The site on this bacterial phage-related protein posed a mixed chemical problem. Its helices and adjoining strands presented aliphatic and aromatic side chains among several acidic and basic ones, so a nanobody had to cover greasy surface while accommodating the charges beside it. All structures and binding effects described here were computed, and none was measured.

Target sequence: MNAKIDEELMALPEDMRARFSRIAFLIEEMSLERIREPHVKHLYGSLWEIRMTSRTGIGRALYVVTAEKNVVVVRAFVKKTRKTPRHEIGLALERAKEVLR

Starting nanobody: QVQLVESGGGLVQAGGSLRLSCAASRRTSSIARMAWFRQAPGKEREFVAKIRLVDGLTTYGDSVKGRFTISRDKGKNTVYLQMDSLKPEDTAVYYCAAGGPSFIGRSPSAFAYWGQGTQVTVSS

Computed backbone of the complex, before any changes:
């Protein structure tokens, strides 16, 4: 499972990957409570998103927070439309079940 | 699969230096960061240092900041830990760890791959 998600992140355009890495650094250096919009947004249930807007488009990394306070990405993609597709949320929630014991 | 092999451990007097190495096998697309942890007898595994492979950004545990330096060899899949001004309290088994970009955190659970460890002993 982790290998597929890592591949999704690495398949993002370089500028979106750079944005993701910057936000990941902020999450590690600051508490999760201090990271807010526009960088992250709550979606549904346990699911959150990291927002990676760039010149090439709108990227998203969907994540959950474990009991140990680790942030685990469960889906990464480039938005093709203005709305986050429901199937992306559904896939992310399915993957989240394996992460959230 | 990623395999990590540590080397460079040993016995050194307080105030001395050691350099640890960690070689990673192929499949580097699944590795975004590498780290060192340590575990002294009867204690929990402690974060020592981390390096992000895309840009070389480093982070250190408070107990080693200013004394230890993590680095990488761009031409090889190898990271190093330079340990200076060693103290008896640094005595531990040192573990190399690696993880992909999907886990964000400093805890052991944020890293998917681990070496078997190398012993560092600092005599007083």
């Amino acid at each position: 499972m982790n290998a597929k998600i890592d591949e999704e992140l690495m398949a993002l355009p370089e500028d979106m990957r750079a944005r993701f890495s910057r936000i990941a650094f902020l999450i590690e250096e600051m508490s999760l409570e201090r990271i807010r919009e526009p960088h992250v947004k709550h979606l549904y249930g346990s699911l959150w998103e990291i927002r990676m807007t760039s010149r090439t488009g709108i990227g998203r990394a969907l994540y959950v927070v474990t009991a140990e306070k680790n942030v685990v990405v469960v889906r990464a993609f480039v938005k093709k439309t203005r709305k986050t597709p429901r199937h992306e949320i559904g896939l992310a929630l399915e993957r989240a079940k394996e992460v959230l014991r | 699969q990623v395999q990590l092999v540590e080397s460079g451990g040993g016995l050194v007097q307080a105030g001395g230096s050691l350099r640890l190495s960690c070689a990673a096998s192929r499949r580097t697309s699944s590795i975004a960061r590498m780290a060192w942890f340590r575990q002294a007898p009867g204690k929990e595994r402690e974060f020592v240092a981390k390096i992000r492979l895309v840009d070389g950004l480093t982070t250190y545990g408070d107990s080693v900041k200013g004394r230890f330096t993590i680095s990488r060899d761009k031409g090889k899949n190898t990271v190093y830990l330079q340990m200076d001004s060693l103290k008896p309290e640094d005595t531990a088994v040192y573990y190399c760890a690696a993880g992909g970009p999907s886990f964000i955190g400093r805890s052991p659970s944020a890293f998917a791959y681990w070496g078997q460890g190398t012993q560092v002993t600092v005599s007083s």

Residues were numbered sequentially along each chain, without an antibody numbering scheme. Each design was made from, and compared with, the parent sequence, meaning the best one found up to that point.

## Design 1: positions 57 and 104

Leu57→Ile/Ile104→Lys gave a far poorer predicted binder, which could not be placed reliably on the target. In the parent sequence, Leu57 of CDR2 had rested on target Phe25. Ile104 of CDR3 had nestled among target Phe20, Ala24, Ile27, Glu28 and Val71, with a backbone hydrogen bond to Val71. Burying a charged amine in this largely nonpolar pocket was probably costly, although the mutation at 57 may have contributed.

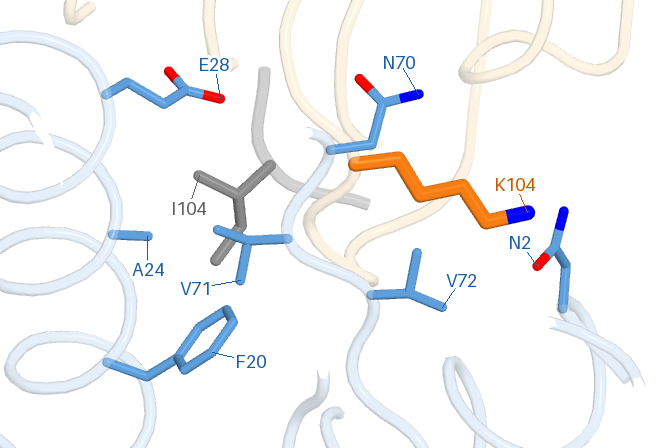
Ile104→Lys near target Phe20, Ala24, Glu28 and Val71, with the old side chain in gray, the new one in orange and target residues in blue. Only one of the repeated predictions is pictured each time, with dashes for its possible hydrogen bonds; the text follows the consensus of the predictions, so the two can differ.

## Design 2: positions 30 and 101

Ser30→Thr/Pro101→Ile left computed binding about the same, and the parent sequence was kept. Residue 30 in CDR1 only grazed target Asp6 in either form. Pro101 had lain against target Asp6 and Leu9, whereas isoleucine reached Leu9, Met10 and Phe20 and hydrogen-bonded to Asp6 through its backbone. The wider nonpolar contact brought no net gain, perhaps because proline's rigidity was given up.

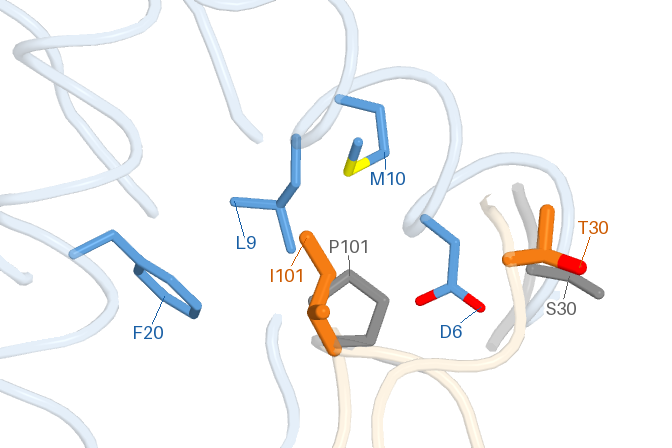
Pro101→Ile and Ser30→Thr with target Asp6, Leu9, Met10 and Phe20.

## Design 3: positions 59, 106 and 107

Computed binding went down with Thr59→Tyr/Arg106→Tyr/Ser107→Tyr. Tyr59 made firmer contact with target Glu29 than threonine had, but Tyr106 forfeited the arginine's salt bridge to that glutamate. Tyr107 leaned on target Glu68 and Asn70 in place of serine's hydrogen bond to Asn70. Aromatic contact seemed a poor substitute for polar pairing along this acidic edge.

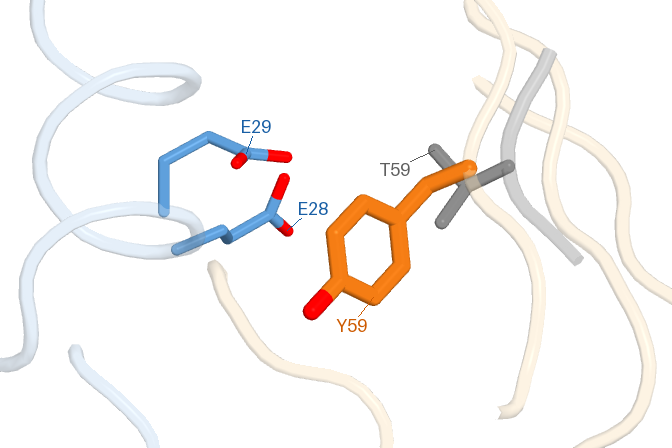
Thr59→Tyr beside target Glu28 and Glu29.

## Design 4: positions 105, 106 and 109

Gly105→Ser/Arg106→Tyr/Ser109→Arg was a poorer predicted binder. Ser105 hydrogen-bonded to target Asn70, replacing glycine's backbone bond to target Glu28. Tyr106 again lacked the salt bridge to target Glu29, and Arg109 lost serine's bond to Asn70 without pairing with nearby Glu68. Any of these losses could have mattered.

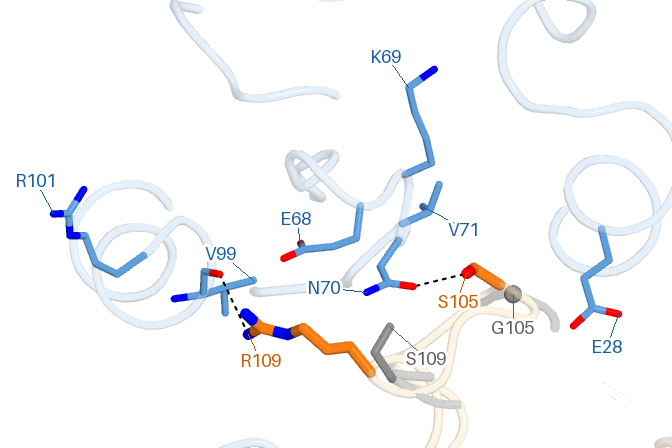
Gly105→Ser and Ser109→Arg near target Glu28, Glu68 and Asn70.

## Design 5: positions 50, 54 and 103

Lys50→Arg/Val54→Ile/Phe103→Val raised computed binding and became the parent sequence. Arg50 in CDR2 preserved the salt bridge to target Glu28 and also lay against that residue, as its broad guanidinium group would allow. Ile54 brushed target Ser21, where valine had made no lasting contact. In CDR3, Phe103 had touched target Asn2 and Val72, while the smaller valine settled against Asn70 and Val72. The nanobody's Arg52 also gained contact with target Phe25. A closer fit in both loops was plausible, but no single mutation could be credited.

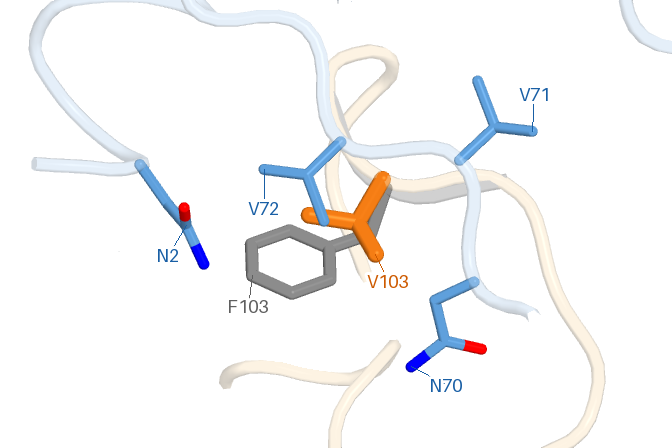
Phe103→Val with target Asn2, Asn70, Val71 and Val72.

## Design 6: positions 52 and 57

Arg52→Leu/Leu57→Trp was a better predicted binder and was carried forward as the parent sequence. Leu52 stayed against target Ser21 and Phe25, though it could not keep arginine's hydrogen bond to the Ser21 backbone. Trp57 spanned target Arg22 as well as Phe25, which leucine had already touched. A broad ring suits both aromatic and arginine side chains, and the added coverage may have outweighed the lost bond.

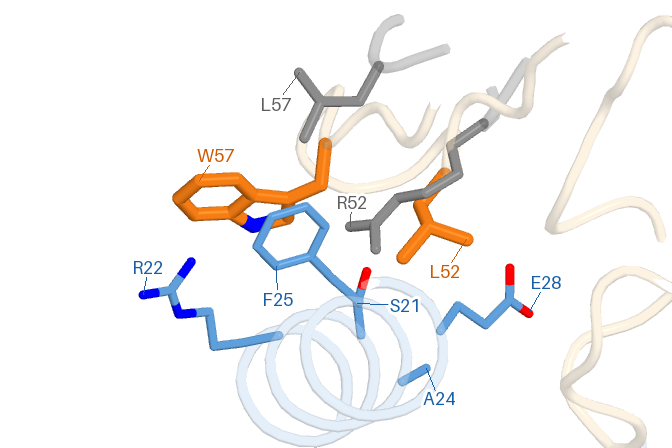
Arg52→Leu and Leu57→Trp near target Ser21, Arg22 and Phe25.

## Design 7: positions 50, 54 and 105

With Arg50→Lys/Ile54→Ala/Gly105→Arg, computed binding fell steeply and no dependable complex emerged. In the parent sequence, Arg50 had paired with target Glu28, Ile54 had come to rest on target Arg17, and the Gly105 backbone had bonded to Glu28. Since lysine had formed the salt bridge in the starting nanobody, crowding at 105 or the shortened side chain at 54 seemed the likelier cause.

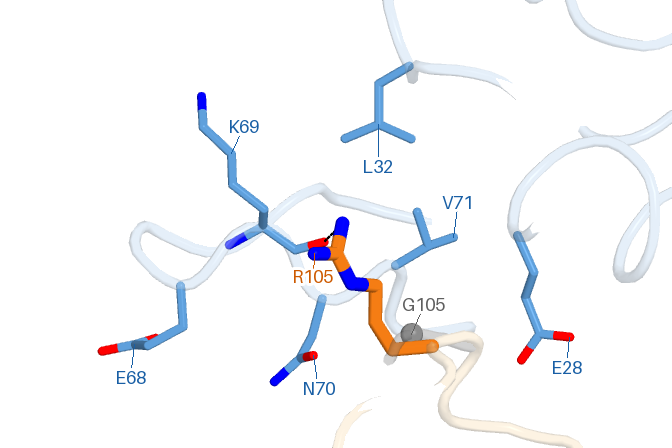
Gly105→Arg among target Glu28, Leu32, Glu68 and Asn70.

## Design 8: positions 52 and 100

Leu52→Arg/Gly100→Leu made little difference to computed binding and was not adopted. Arg52 kept contact with target Phe25 but moved from Ser21 to the similarly charged Arg22. Leu100 pressed against target Asp6, which glycine had hardly reached. Elsewhere, the nanobody's Arg33 and Arg50 met target Phe25 and Arg50 paired with Glu29, while Ile104 lost target Ile27 and Gly105 lost its bond to Glu28. Gains and losses apparently cancelled.

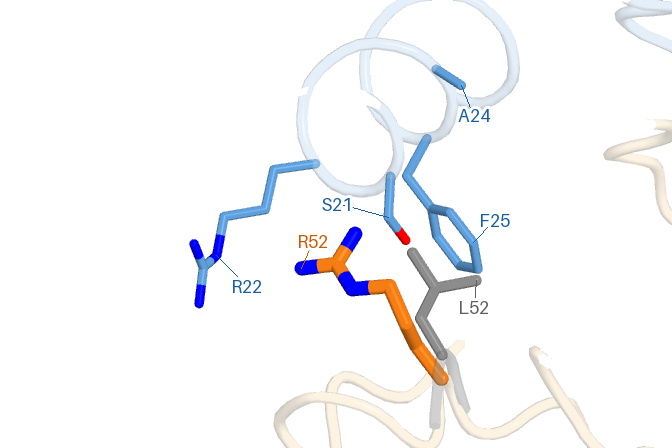
Leu52→Arg with target Ser21, Arg22, Ala24 and Phe25.

## Design 9: positions 52, 57 and 103

Leu52→Phe/Trp57→Ile/Val103→Phe produced a much poorer predicted binder. Phe52 retained target Ser21 but lost Phe25. Ile57 and Phe103 touched the same target residues as their predecessors, although isoleucine offered less surface than tryptophan. The unchanged Ile104 slipped away from target Ile27 and Glu28, suggesting that the altered shapes had disturbed the seating of CDR3.

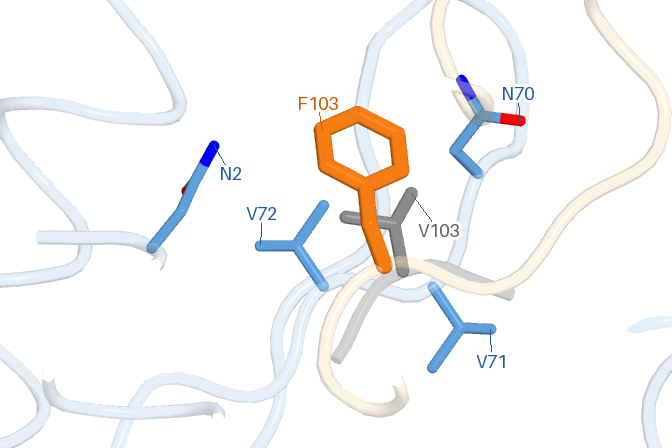
Val103→Phe beside target Asn2, Asn70, Val71 and Val72.

## Design 10: positions 57 and 100

Trp57→Tyr/Gly100→Leu lowered computed binding. Tyr57 stayed on target Phe25 and hydrogen-bonded to Glu29, but no longer covered Arg22. Leu100 again met target Asp6, and Ile104 lost contact with target Ile27 and Glu28. Ile27 had also been lost in design 8, so leucine at 100 may have displaced CDR3. The effect of the tyrosine itself remained unresolved.

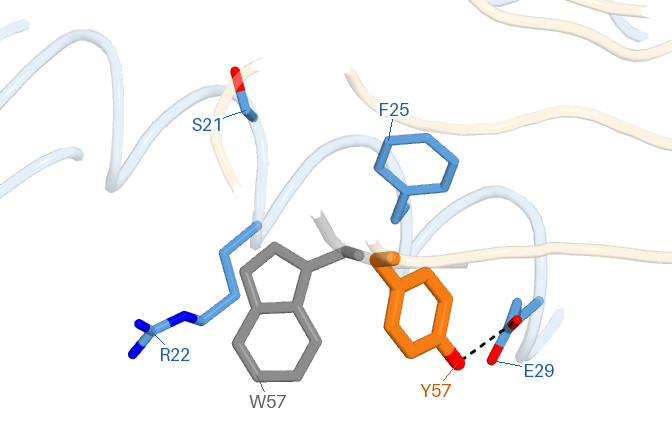
Trp57→Tyr with target Ser21, Arg22, Phe25 and Glu29.

## Design 11: positions 55, 102 and 105

Asp55→Gln/Ser102→Gly/Gly105→Leu was a far poorer predicted binder, with no trustworthy binding position. Asp55 had only skirted target Ala18 and Ser21. Ser102, by contrast, had touched target Ile5, bonded to Asp6 through both side chain and backbone, and paired with the Val73 backbone. Glycine removed its hydroxyl and probably loosened the loop, while leucine added bulk where Gly105 had bonded to target Glu28.

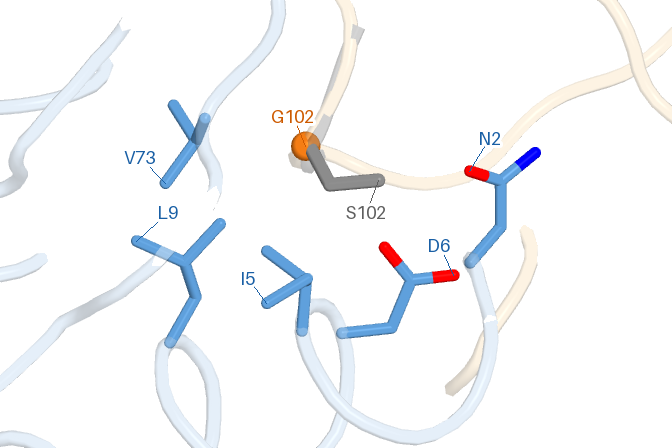
Ser102→Gly near target Ile5, Asp6, Leu9 and Val73.

## Design 12: positions 55 and 105

Computed binding dropped sharply with Asp55→Ser/Gly105→Asn. Ser55 gained a hydrogen bond to target Ser21, and Asn105 bonded to target Asn70 and the Glu68 backbone, but glycine's bond to target Glu28 disappeared. The new bonds did not explain the outcome. As in design 4, residue 105 had traded Glu28 for Asn70, hinting that the loop needed glycine's small size or backbone freedom.

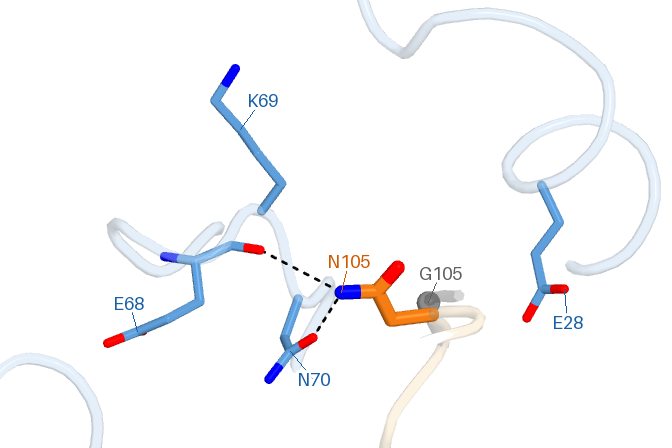
Gly105→Asn with target Glu28, Glu68, Lys69 and Asn70.

## Design 13: positions 58 and 103

Thr58→Tyr/Val103→Arg gave a poorer predicted binder. Tyr58, like threonine, remained at the fringe of target Phe25 and Glu29. Arg103 kept target Val72 but lost Asn70 and formed no salt bridge. A long, charged side chain probably fitted this strand surface less well than compact valine.

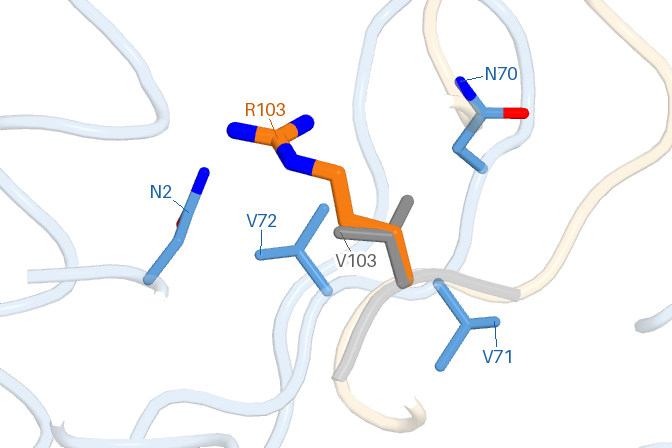
Val103→Arg near target Asn2, Asn70, Val71 and Val72.

## Design 14: positions 33 and 104

Arg33→Val/Ile104→Ala sent computed binding far down. Val33 lost arginine's marginal contact with target Glu28. Ala104 still touched target Val71 and made a backbone bond to Phe25, but abandoned Phe20, Ala24, Ile27 and Glu28. Although new contacts formed in CDR2, Arg50 lost its salt bridge to target Glu28 and Ser102 its backbone pairing with target Val73. An underfilled pocket had most likely let the whole interface shift.

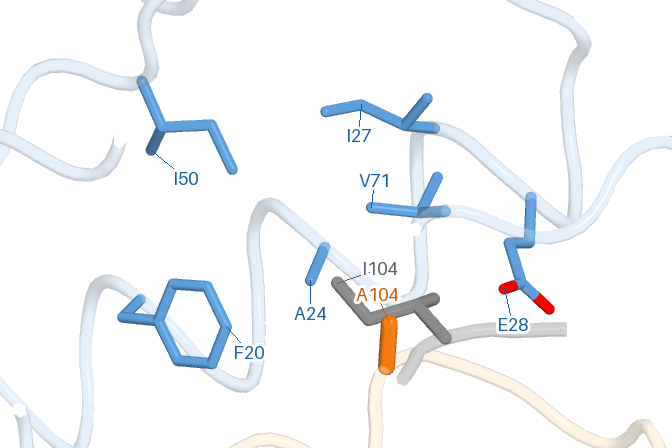
Ile104→Ala among target Phe20, Ala24, Ile27, Glu28, Ile50 and Val71.

## Design 15: positions 52, 55 and 57

Leu52→Arg/Asp55→Gly/Trp57→Tyr was a better predicted binder and replaced the parent sequence. Arg52 lay along target Ala24 and Phe25 and formed a salt bridge to Glu28, which leucine could not do. Tyr57 added target Ser21 to tryptophan's contacts with Arg22 and Phe25. Gly55 made no steady contact, but neighbouring Ile54 now met target Ala18 and Ser21, bonding to Ser21 through its backbone. Arg52 and Tyr57 had brought no gain in designs 8 and 10, so glycine may have let CDR2 settle differently, although both those designs also carried Leu100.

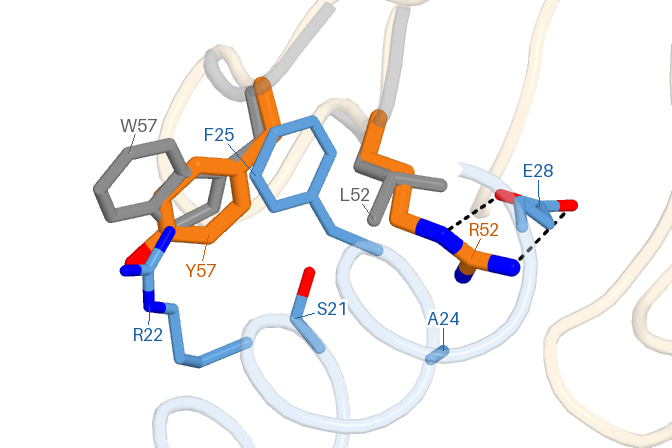
Leu52→Arg and Trp57→Tyr with target Ser21, Arg22, Ala24, Phe25 and Glu28.

## Design 16: positions 52, 100 and 101

Computed binding was essentially unchanged by Arg52→Asn/Gly100→Ala/Pro101→Glu, and the parent sequence stood. Asn52 lost the salt bridge to target Glu28, though the nanobody's Arg33 formed one instead. Ala100, like glycine, scarcely touched target Asp6. Glu101 kept target Leu9, exchanged Asp6 and Met10 for Arg17 and Phe20, and made a salt bridge to Arg17. The new charge pairs may have offset the losses.

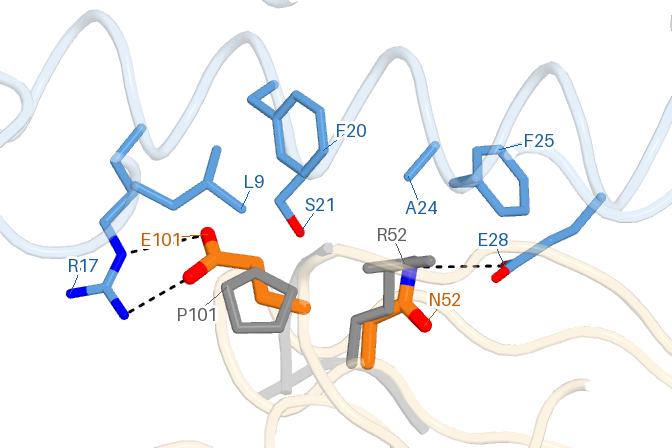
Pro101→Glu and Arg52→Asn near target Leu9, Arg17, Phe20, Phe25 and Glu28.

## Design 17: positions 52 and 57

Arg52→Tyr/Tyr57→Leu was a poorer predicted binder. Tyr52 stayed against target Ala24 and Phe25, but offered Glu28 a neutral hydrogen bond in place of a salt bridge. Leu57 kept target Arg22 and Phe25 while losing Ser21. Ile54 also left target Ser21, and Gly105 lost its bond to Glu28. These losses apparently outweighed a restored salt bridge between Arg106 and target Glu29.

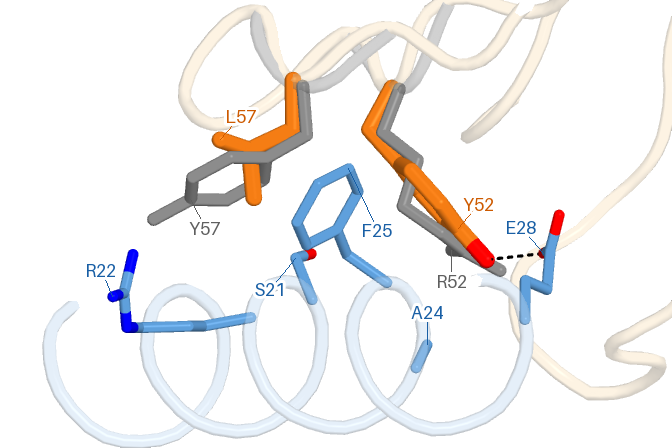
Arg52→Tyr and Tyr57→Leu with target Ser21, Arg22, Ala24, Phe25 and Glu28.

## What the predictions favored

Design 15 was the best overall and a far better predicted binder than the starting nanobody, with a confidently modelled interface. Its net mutations were Lys50→Arg/Val54→Ile/Asp55→Gly/Leu57→Tyr/Phe103→Val.

Final nanobody: QVQLVESGGGLVQAGGSLRLSCAASRRTSSIARMAWFRQAPGKEREFVARIRLIGGYTTYGDSVKGRFTISRDKGKNTVYLQMDSLKPEDTAVYYCAAGGPSVIGRSPSAFAYWGQGTQVTVSS

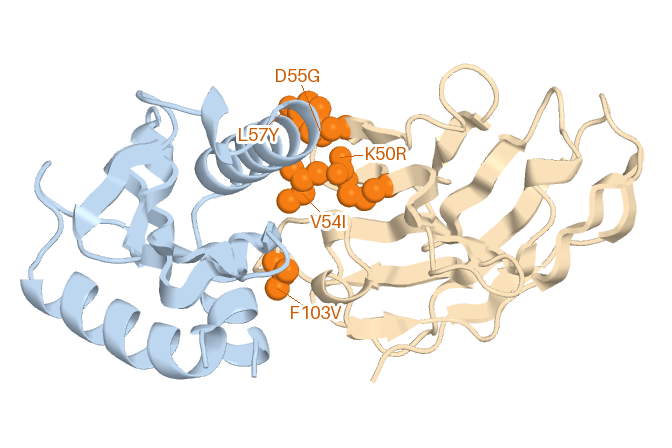
The final complex, with the target in pale blue, the nanobody in pale orange and side chains differing from the start as orange spheres.

In CDR3, the predictions favored Ile104 filling the pocket around target Phe20, Ala24, Ile27 and Val71, with Ser102 bonded to target Asp6 and Val73, a compact valine at 103 and glycine at 105. Serines at 107 and 109 supplied hydrogen bonds to target Asn70, and Arg106 faced the target's acidic Glu28 and Glu29. Position 101 tolerated varied side chains.

In CDR2, they favored Arg50 and Arg52 paired with target Glu28, and an aromatic residue at 57 covering target Arg22 and Phe25. Ile54 and Gly55 accompanied the best arrangement, and the preferences at 52 and 57 appeared to depend on the rest of the sequence.

Because mutations were always combined, these assignments were inferences. The predictions argued against a charged or undersized residue at 104, any side chain at 105, removal of the Ser102 hydroxyl, bulk at 103, and large replacements for the polar residues along the target's acidic edge.